Substitutions in a nanobody against an XdhC-CoxI domain-containing protein

The target was an XdhC-CoxI domain-containing protein from Halanaerobiales.

Target sequence: MDREIVNKIKSYEGEGDYIALATVISAAGSSPRNIGAQMLVYPNGAISGTVGGGISEAETIEKAQELIKTGKNKKYFFDMSNQEVAKSGGVCGGQVAIFIETIKINN

Starting nanobody, numbered sequentially along its chain: QVKLEESGGGLVQAGRSLRLSCAASEHISSIFLFGWFRQAPGKERESVAVILNRYGETSYADSVKGRFTISRDNAKKTLYLQMNSLKPEDTAVYYCAAQLSSSRAELSWGQGTQVTVSS

Modelled complex:
Amino acid sequence: MDREIVNKIKSYEGEGDYIALATVISAAGSSPRNIGAQMLVYPNGAISGTVGGGISEAETIEKAQELIKTGKNKKYFFDMSNQEVAKSGGVCGGQVAIFIETIKINN
Amino acid sequence: QVKLEESGGGLVQAGRSLRLSCAASEHISSIFLFGWFRQAPGKERESVAVILNRYGETSYADSVKGRFTISRDNAKKTLYLQMNSLKPEDTAVYYCAAQLSSSRAELSWGQGTQVTVSS
């Protein structure tokens, strides 16, 4: 786990047993620039980092908050807007694949 | 910082198979994400297949789904790409890449192996 992510987890003082870590594992256009991008999602929907912005990021936050309630891990596919595809190095259309893991944070 | 060495490329007829290997210098526990990427002449480098090492969770480019399979052998510190039903469009330099757990913003890259698919 990245040192910055570990530090942010350690400094978390909010409610709940879990936070989520989202990782981009595929995107339309498939540019290396986005593969491995990570975003922490807190139980209240606050974030640290990004998975590329846009509608797919908003959907990622929503799914991460659901997973936080259960402590489960899951892969999701989200539709990308044309702007999101362009930022990932694509031309138009497509999906992003994002793996969301939950991390236990209480002592 | 991880050293990656690809092998298994070559010239092959369409419809045939190749298996690519990538040997890593680091223990598997230090690698968060493994992947195969490719770059055809005149094109940008693109993701082909990715595996989250700890979870075994995979993702594939649409153009290779059902034909290519990514896998790894943690004991041998090796990543594989099984490429079946090869097409001329698969002609590219194939790169192995790894994202270390300690530096998730940066991929480490191999030198690449050429795959050429003739019709």

All structures and binding outcomes described here were computed rather than measured.

The first variant, Y55R+E57W, changed the binder's CDR2 loop. Tyr55 lay against target Phe99 and hydrogen-bonded to target Glu101, while Glu57 touched the same phenylalanine and formed a salt bridge with target Lys75. The predicted effect on binding was strongly negative. No reliable complex emerged, so neither substitution could be singled out, and the starting design was kept.

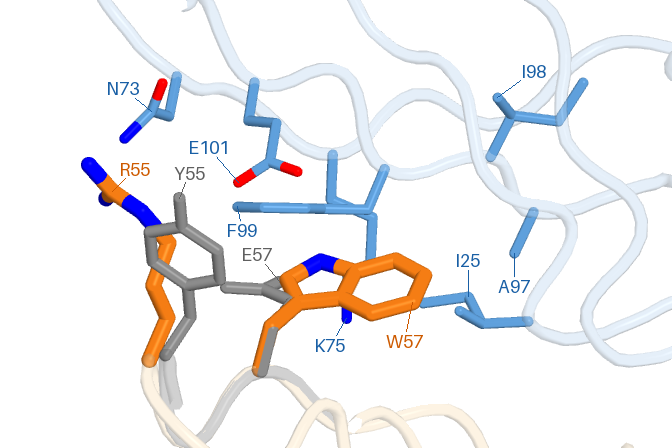
Y55R+E57W laid onto the earlier pose, with old side chains gray, new ones orange and target residues, including Lys75, Phe99 and Glu101, blue. Dashes in these pictures mark polar contacts in a single prediction; the text goes by what most predictions agree on, which may be fewer bonds.

F32N+L33F changed CDR1, where Phe32 rested on target Thr23 and Gln38, and Leu33 on target Ile35. This variant was predicted to bind worse than the starting design. Its placement was uncertain, and either losing a ring at position 32 or adding one at 33 could have been responsible.

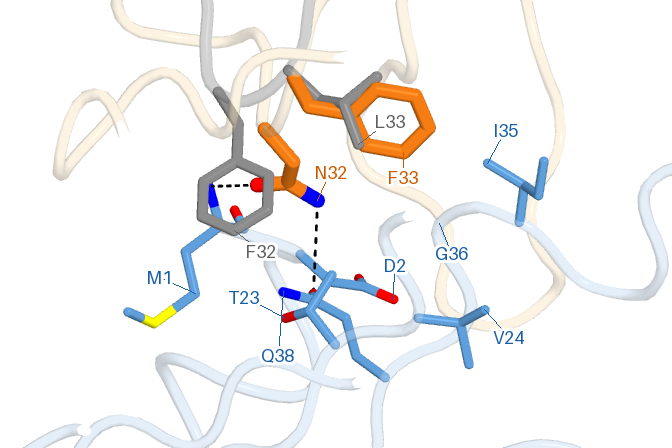
F32N+L33F near target Thr23, Ile35 and Gln38.

L33I altered only the leucine that met target Ile35. With this substitution, the binder was expected to bind less strongly. There was no dependable structure to inspect, but isoleucine is just as hydrophobic and branches closer to the backbone, which suggested that shape mattered here.

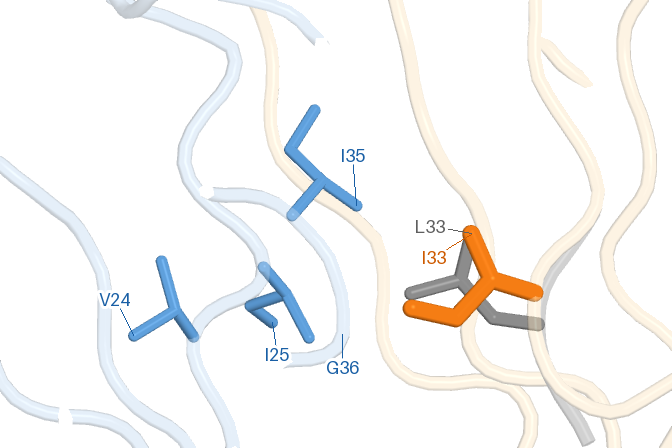
L33I near target Ile25, Ile35 and Gly36.

R54L+S102T replaced CDR2 Arg54, which formed a salt bridge with target Glu101, and CDR3 Ser102, which grazed target Asp2. When both were introduced, modelled binding weakened. Losing the charge pair was a plausible cause, although the new contacts were unresolved and the threonine may have contributed.

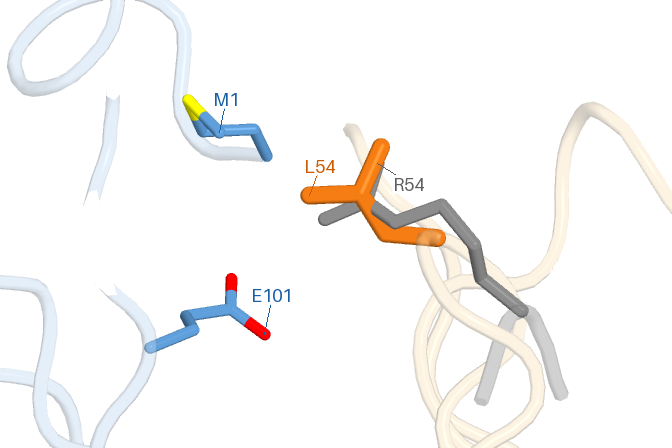
R54L near target Met1 and Glu101.

S59Q lengthened a CDR2 serine that sat against target Ile25 and hydrogen-bonded to target Ser26. In its presence, predicted binding appeared greatly diminished. The binder could not be placed with confidence. Glutamine may have been too long for a position so close to the target strand.

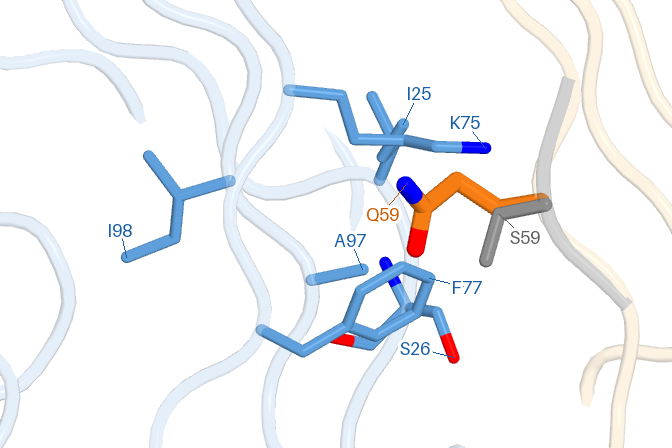
S59Q laid onto the earlier pose, near target Ile25 and Ser26.

F32Y+E57V added a hydroxyl to the ring beside target Thr23 and Gln38, and removed the acid paired with target Lys75. With these applied, the computed interaction strengthened greatly, making this the best design so far. Tyr32 hydrogen-bonded to target Thr23 and Glu101, while Val57 kept the packing against target Lys75 and Phe99. Binder Ser101 and Arg104 lost their bonds to target Asp2. The new hydrogen bonds, a more hydrophobic position 57, or both may have outweighed the losses.

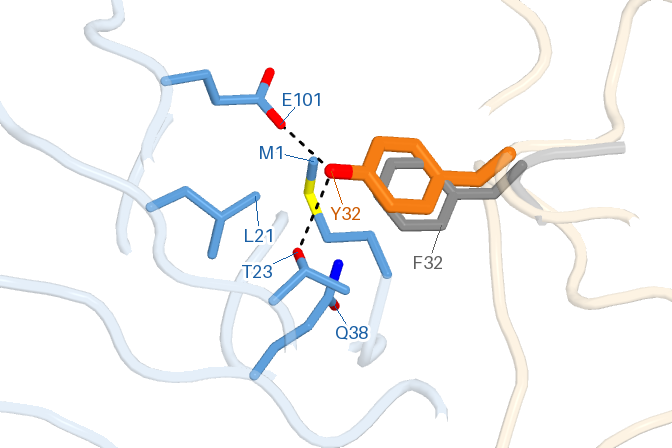
F32Y near target Thr23, Gln38 and Glu101.

S59A, made on this new background, removed a hydroxyl that now bonded to the backbone of target Ile25. Its predicted effect on binding was neutral, and serine was retained. Alanine still touched Ile25. Taken with the glutamine result, this suggested that small size mattered more than the hydrogen bond.

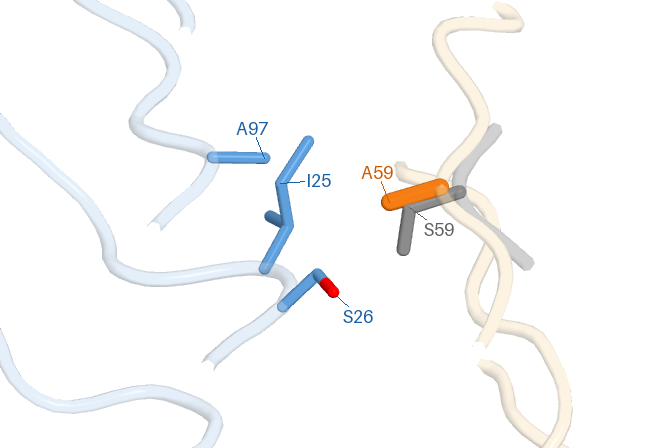
S59A near target Ile25, Ser26 and Ala97.

Y32L+L33M replaced the tyrosine bonded to target Thr23 and Glu101, along with the leucine on target Ile35. This variant was modelled as binding far worse. The binder shifted, and Leu32 only brushed target Gly36 and Gln38, although Met33 reached target Ile25, Ile35 and Gly36. Losing the tyrosine's ring and hydroxyl may have been costly, but methionine's part could not be separated.

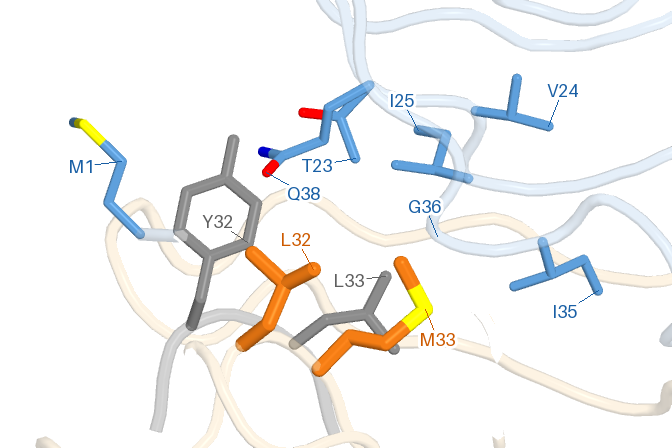
Y32L+L33M near target Thr23, Ile35, Gly36 and Gln38.

S103F changed a CDR3 serine that scarcely reached target Met1 and Arg3. The resulting binder was predicted to bind more strongly and became the best design so far. In a shifted pose, Phe103 lay against Glu4, Ile5 and Lys8 of a target helix, as well as target Leu40, Ser48 and Gly49. Its backbone hydrogen-bonded to that of target Gln38. The ring probably buried surface that serine had left exposed, offsetting the lost contact between binder Trp109 and target Pro32.

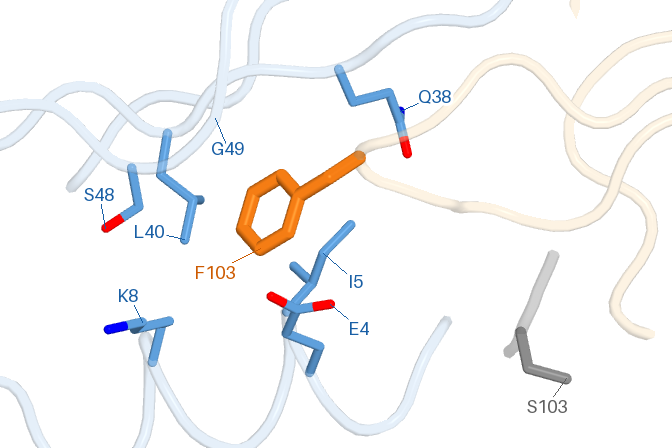
S103F with the old binder laid onto the new pose, near target Ile5, Lys8, Gln38 and Leu40.

L33N put a polar amide in place of the leucine originally seen against target Ile35. Once it was introduced, predicted binding weakened sharply. No trustworthy pose was found. Asparagine is shorter than leucine and costly to bury without hydrogen-bond partners, so it probably suited this nonpolar spot poorly.

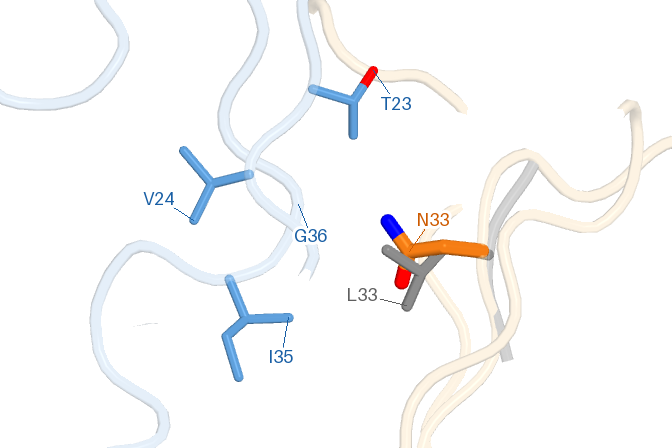
L33N laid onto the earlier pose, near target Ile35 and Gly36.

Y55N+R104Y replaced the tyrosine on target Phe99 and Glu101, and a CDR3 arginine that now formed a salt bridge with target Glu4. With both present, computed binding appeared much diminished. Asn55 retained only the Phe99 contact, Tyr104 found no stable partner, and binder Tyr32 lost its bond to Glu101. Binder Arg54 gained a salt bridge to that glutamate, apparently too little to compensate. Either substitution could have done the damage.

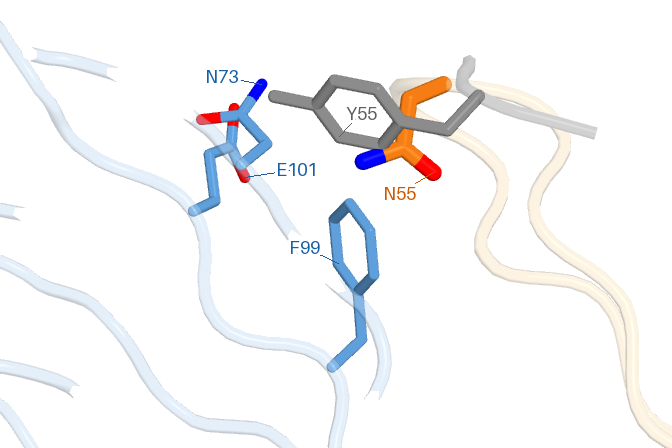
Y55N near target Asn73, Phe99 and Glu101.

Y55R changed only the tyrosine that contacted target Phe99 and Glu101. When it was applied, the modelled interaction weakened greatly. Arg55 still touched both residues and even formed a salt bridge with Glu101, but binder Tyr32 lost its hydrogen bond there, and binder Ser101 let go of target Met1 and Asp2. A complementary charge seemed a poor replacement for a rigid ring carrying a hydroxyl.

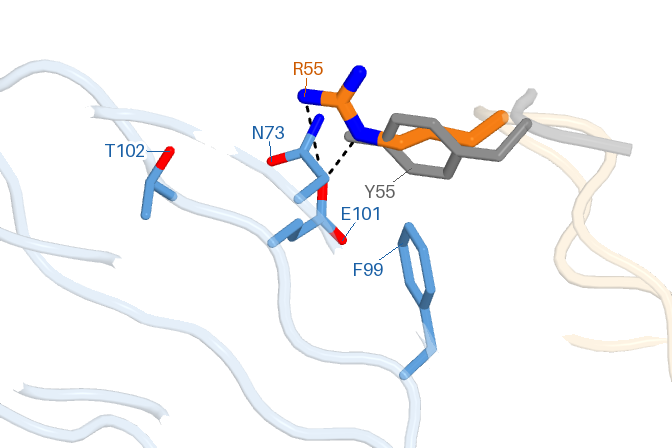
Y55R near target Phe99 and Glu101.

S102I replaced a CDR3 serine whose backbone now hydrogen-bonded to target Gln38. The computed effect on binding was negative. Ile102 met target Leu21, but the bonds to Gln38 disappeared, perhaps because the branched side chain changed the path of the loop.

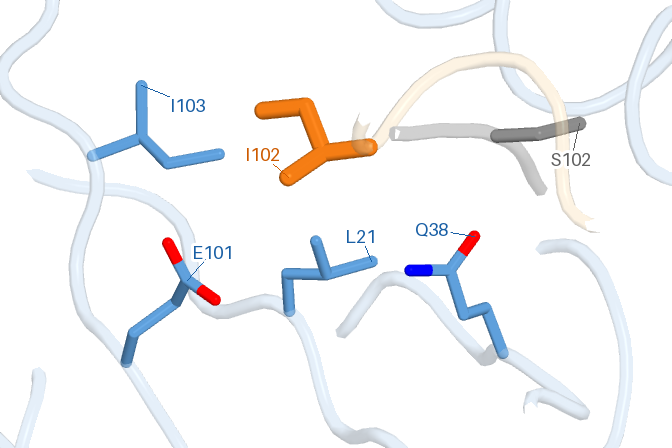
S102I with the old binder laid onto the new pose, near target Leu21 and Gln38.

S102F put an aromatic ring in place of that same serine beside target Gln38. This variant was expected to bind worse than the best design so far. Phe102 leaned on target Met1, and the backbone bonds were again absent. Both results suggested that hydrophobic bulk here cost more in loop geometry than it returned in packing.

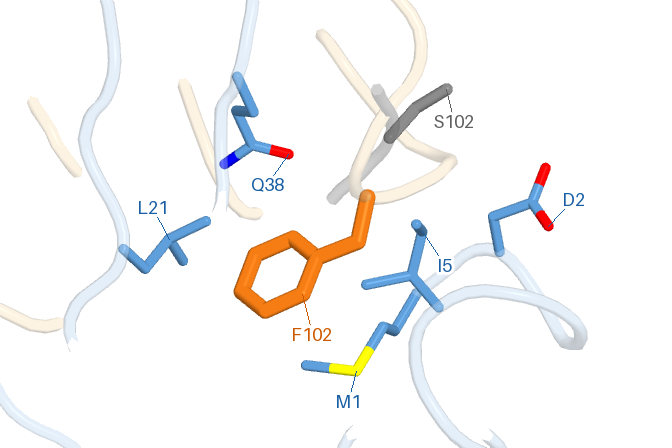
S102F near target Met1, Leu21 and Gln38.

Y55K+T58I changed the tyrosine on target Phe99 and Glu101 together with CDR2 Thr58, whose backbone bonded to target Lys75. So altered, the binder was predicted to bind far less strongly. Its contacts could not be established. The result matched the other replacements of Tyr55, though isoleucine may also have played a part.

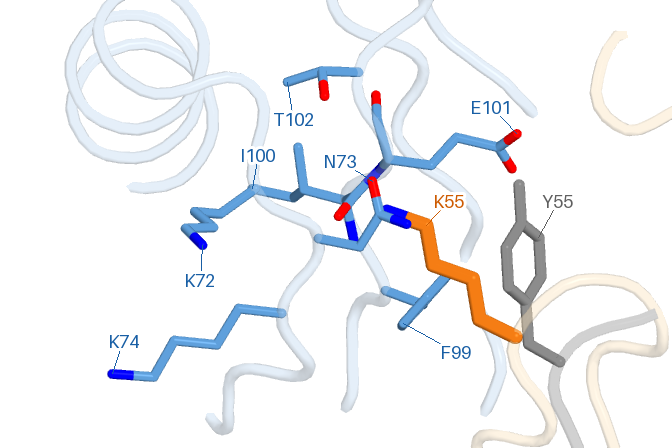
Y55K laid onto the earlier pose, near target Asn73, Phe99 and Glu101.

L52E placed an acid where a CDR2 leucine lay against target Ile25 and Phe99. With it introduced, predicted binding weakened severely. Glu52 kept the Phe99 contact but lost Ile25 and sat close to target Glu101, which no longer bonded to binder Tyr55. Repulsion between the acids and reduced hydrophobic packing were the likely causes.

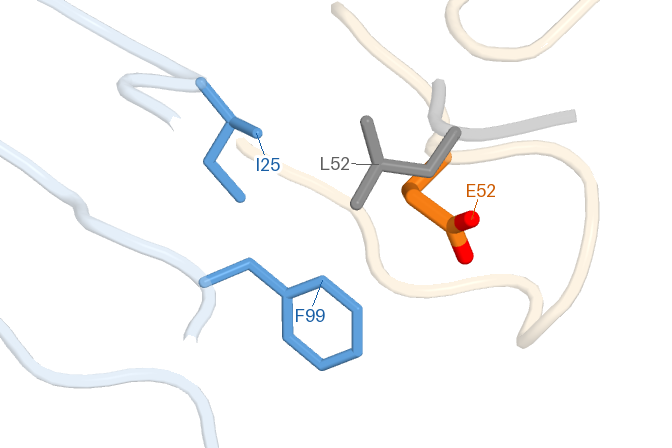
L52E near target Ile25 and Phe99.

A105S added a hydroxyl to a CDR3 alanine that touched target Asn34. In its presence, modelled binding appeared enhanced, and the substitution was kept. Ser105 only skimmed target Gln38, so its own contacts did not explain the gain. Elsewhere some packing was lost, but binder Ser47 and Ser59 gained hydrogen bonds to the backbones of target Ser30 and Ile25, respectively, and binder Ser102 gained one to target Asp2. The benefit may therefore have been indirect.

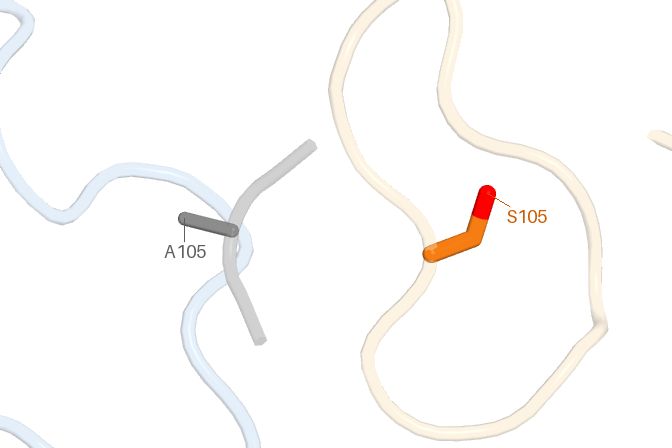
A105S with the old binder laid onto the new pose and no target residue near enough to draw.

The best design overall carried F32Y+E57V+S103F+A105S. It had a confidently modelled interface and was predicted to bind far better than the starting nanobody.

Final sequence: QVKLEESGGGLVQAGRSLRLSCAASEHISSIYLFGWFRQAPGKERESVAVILNRYGVTSYADSVKGRFTISRDNAKKTLYLQMNSLKPEDTAVYYCAAQLSSFRSELSWGQGTQVTVSS

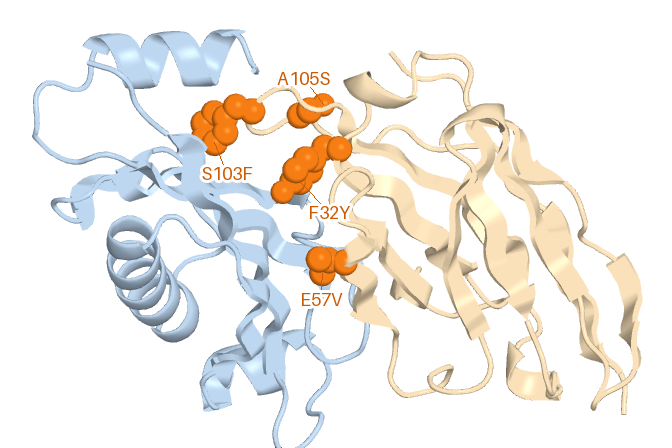
The whole final complex, with the target pale blue, the binder pale orange and side chains that differ from the start as orange spheres.

For this target, the predictions favored tyrosines at binder positions 32 and 55, both hydrogen-bonded to target Glu101, beside hydrophobic Val50, Leu52 and Val57 covering target Ile25 and Phe99. Tyr32 and Val57 arrived together, so their separate contributions remained unknown. Leucine was preferred at position 33, and a small residue at 59. In CDR3, the predictions favored phenylalanine at 103, reaching target Ile5 and Leu40, with serines at 102 and 105. Framework Phe37, Arg45 and Ser47 held the target loop from Ser30 to Ile35 but were never varied. The predictions argued against replacing Tyr55, even with a complementary charge, and against an acid at 52, isoleucine or asparagine at 33, and added bulk at 59 or 102.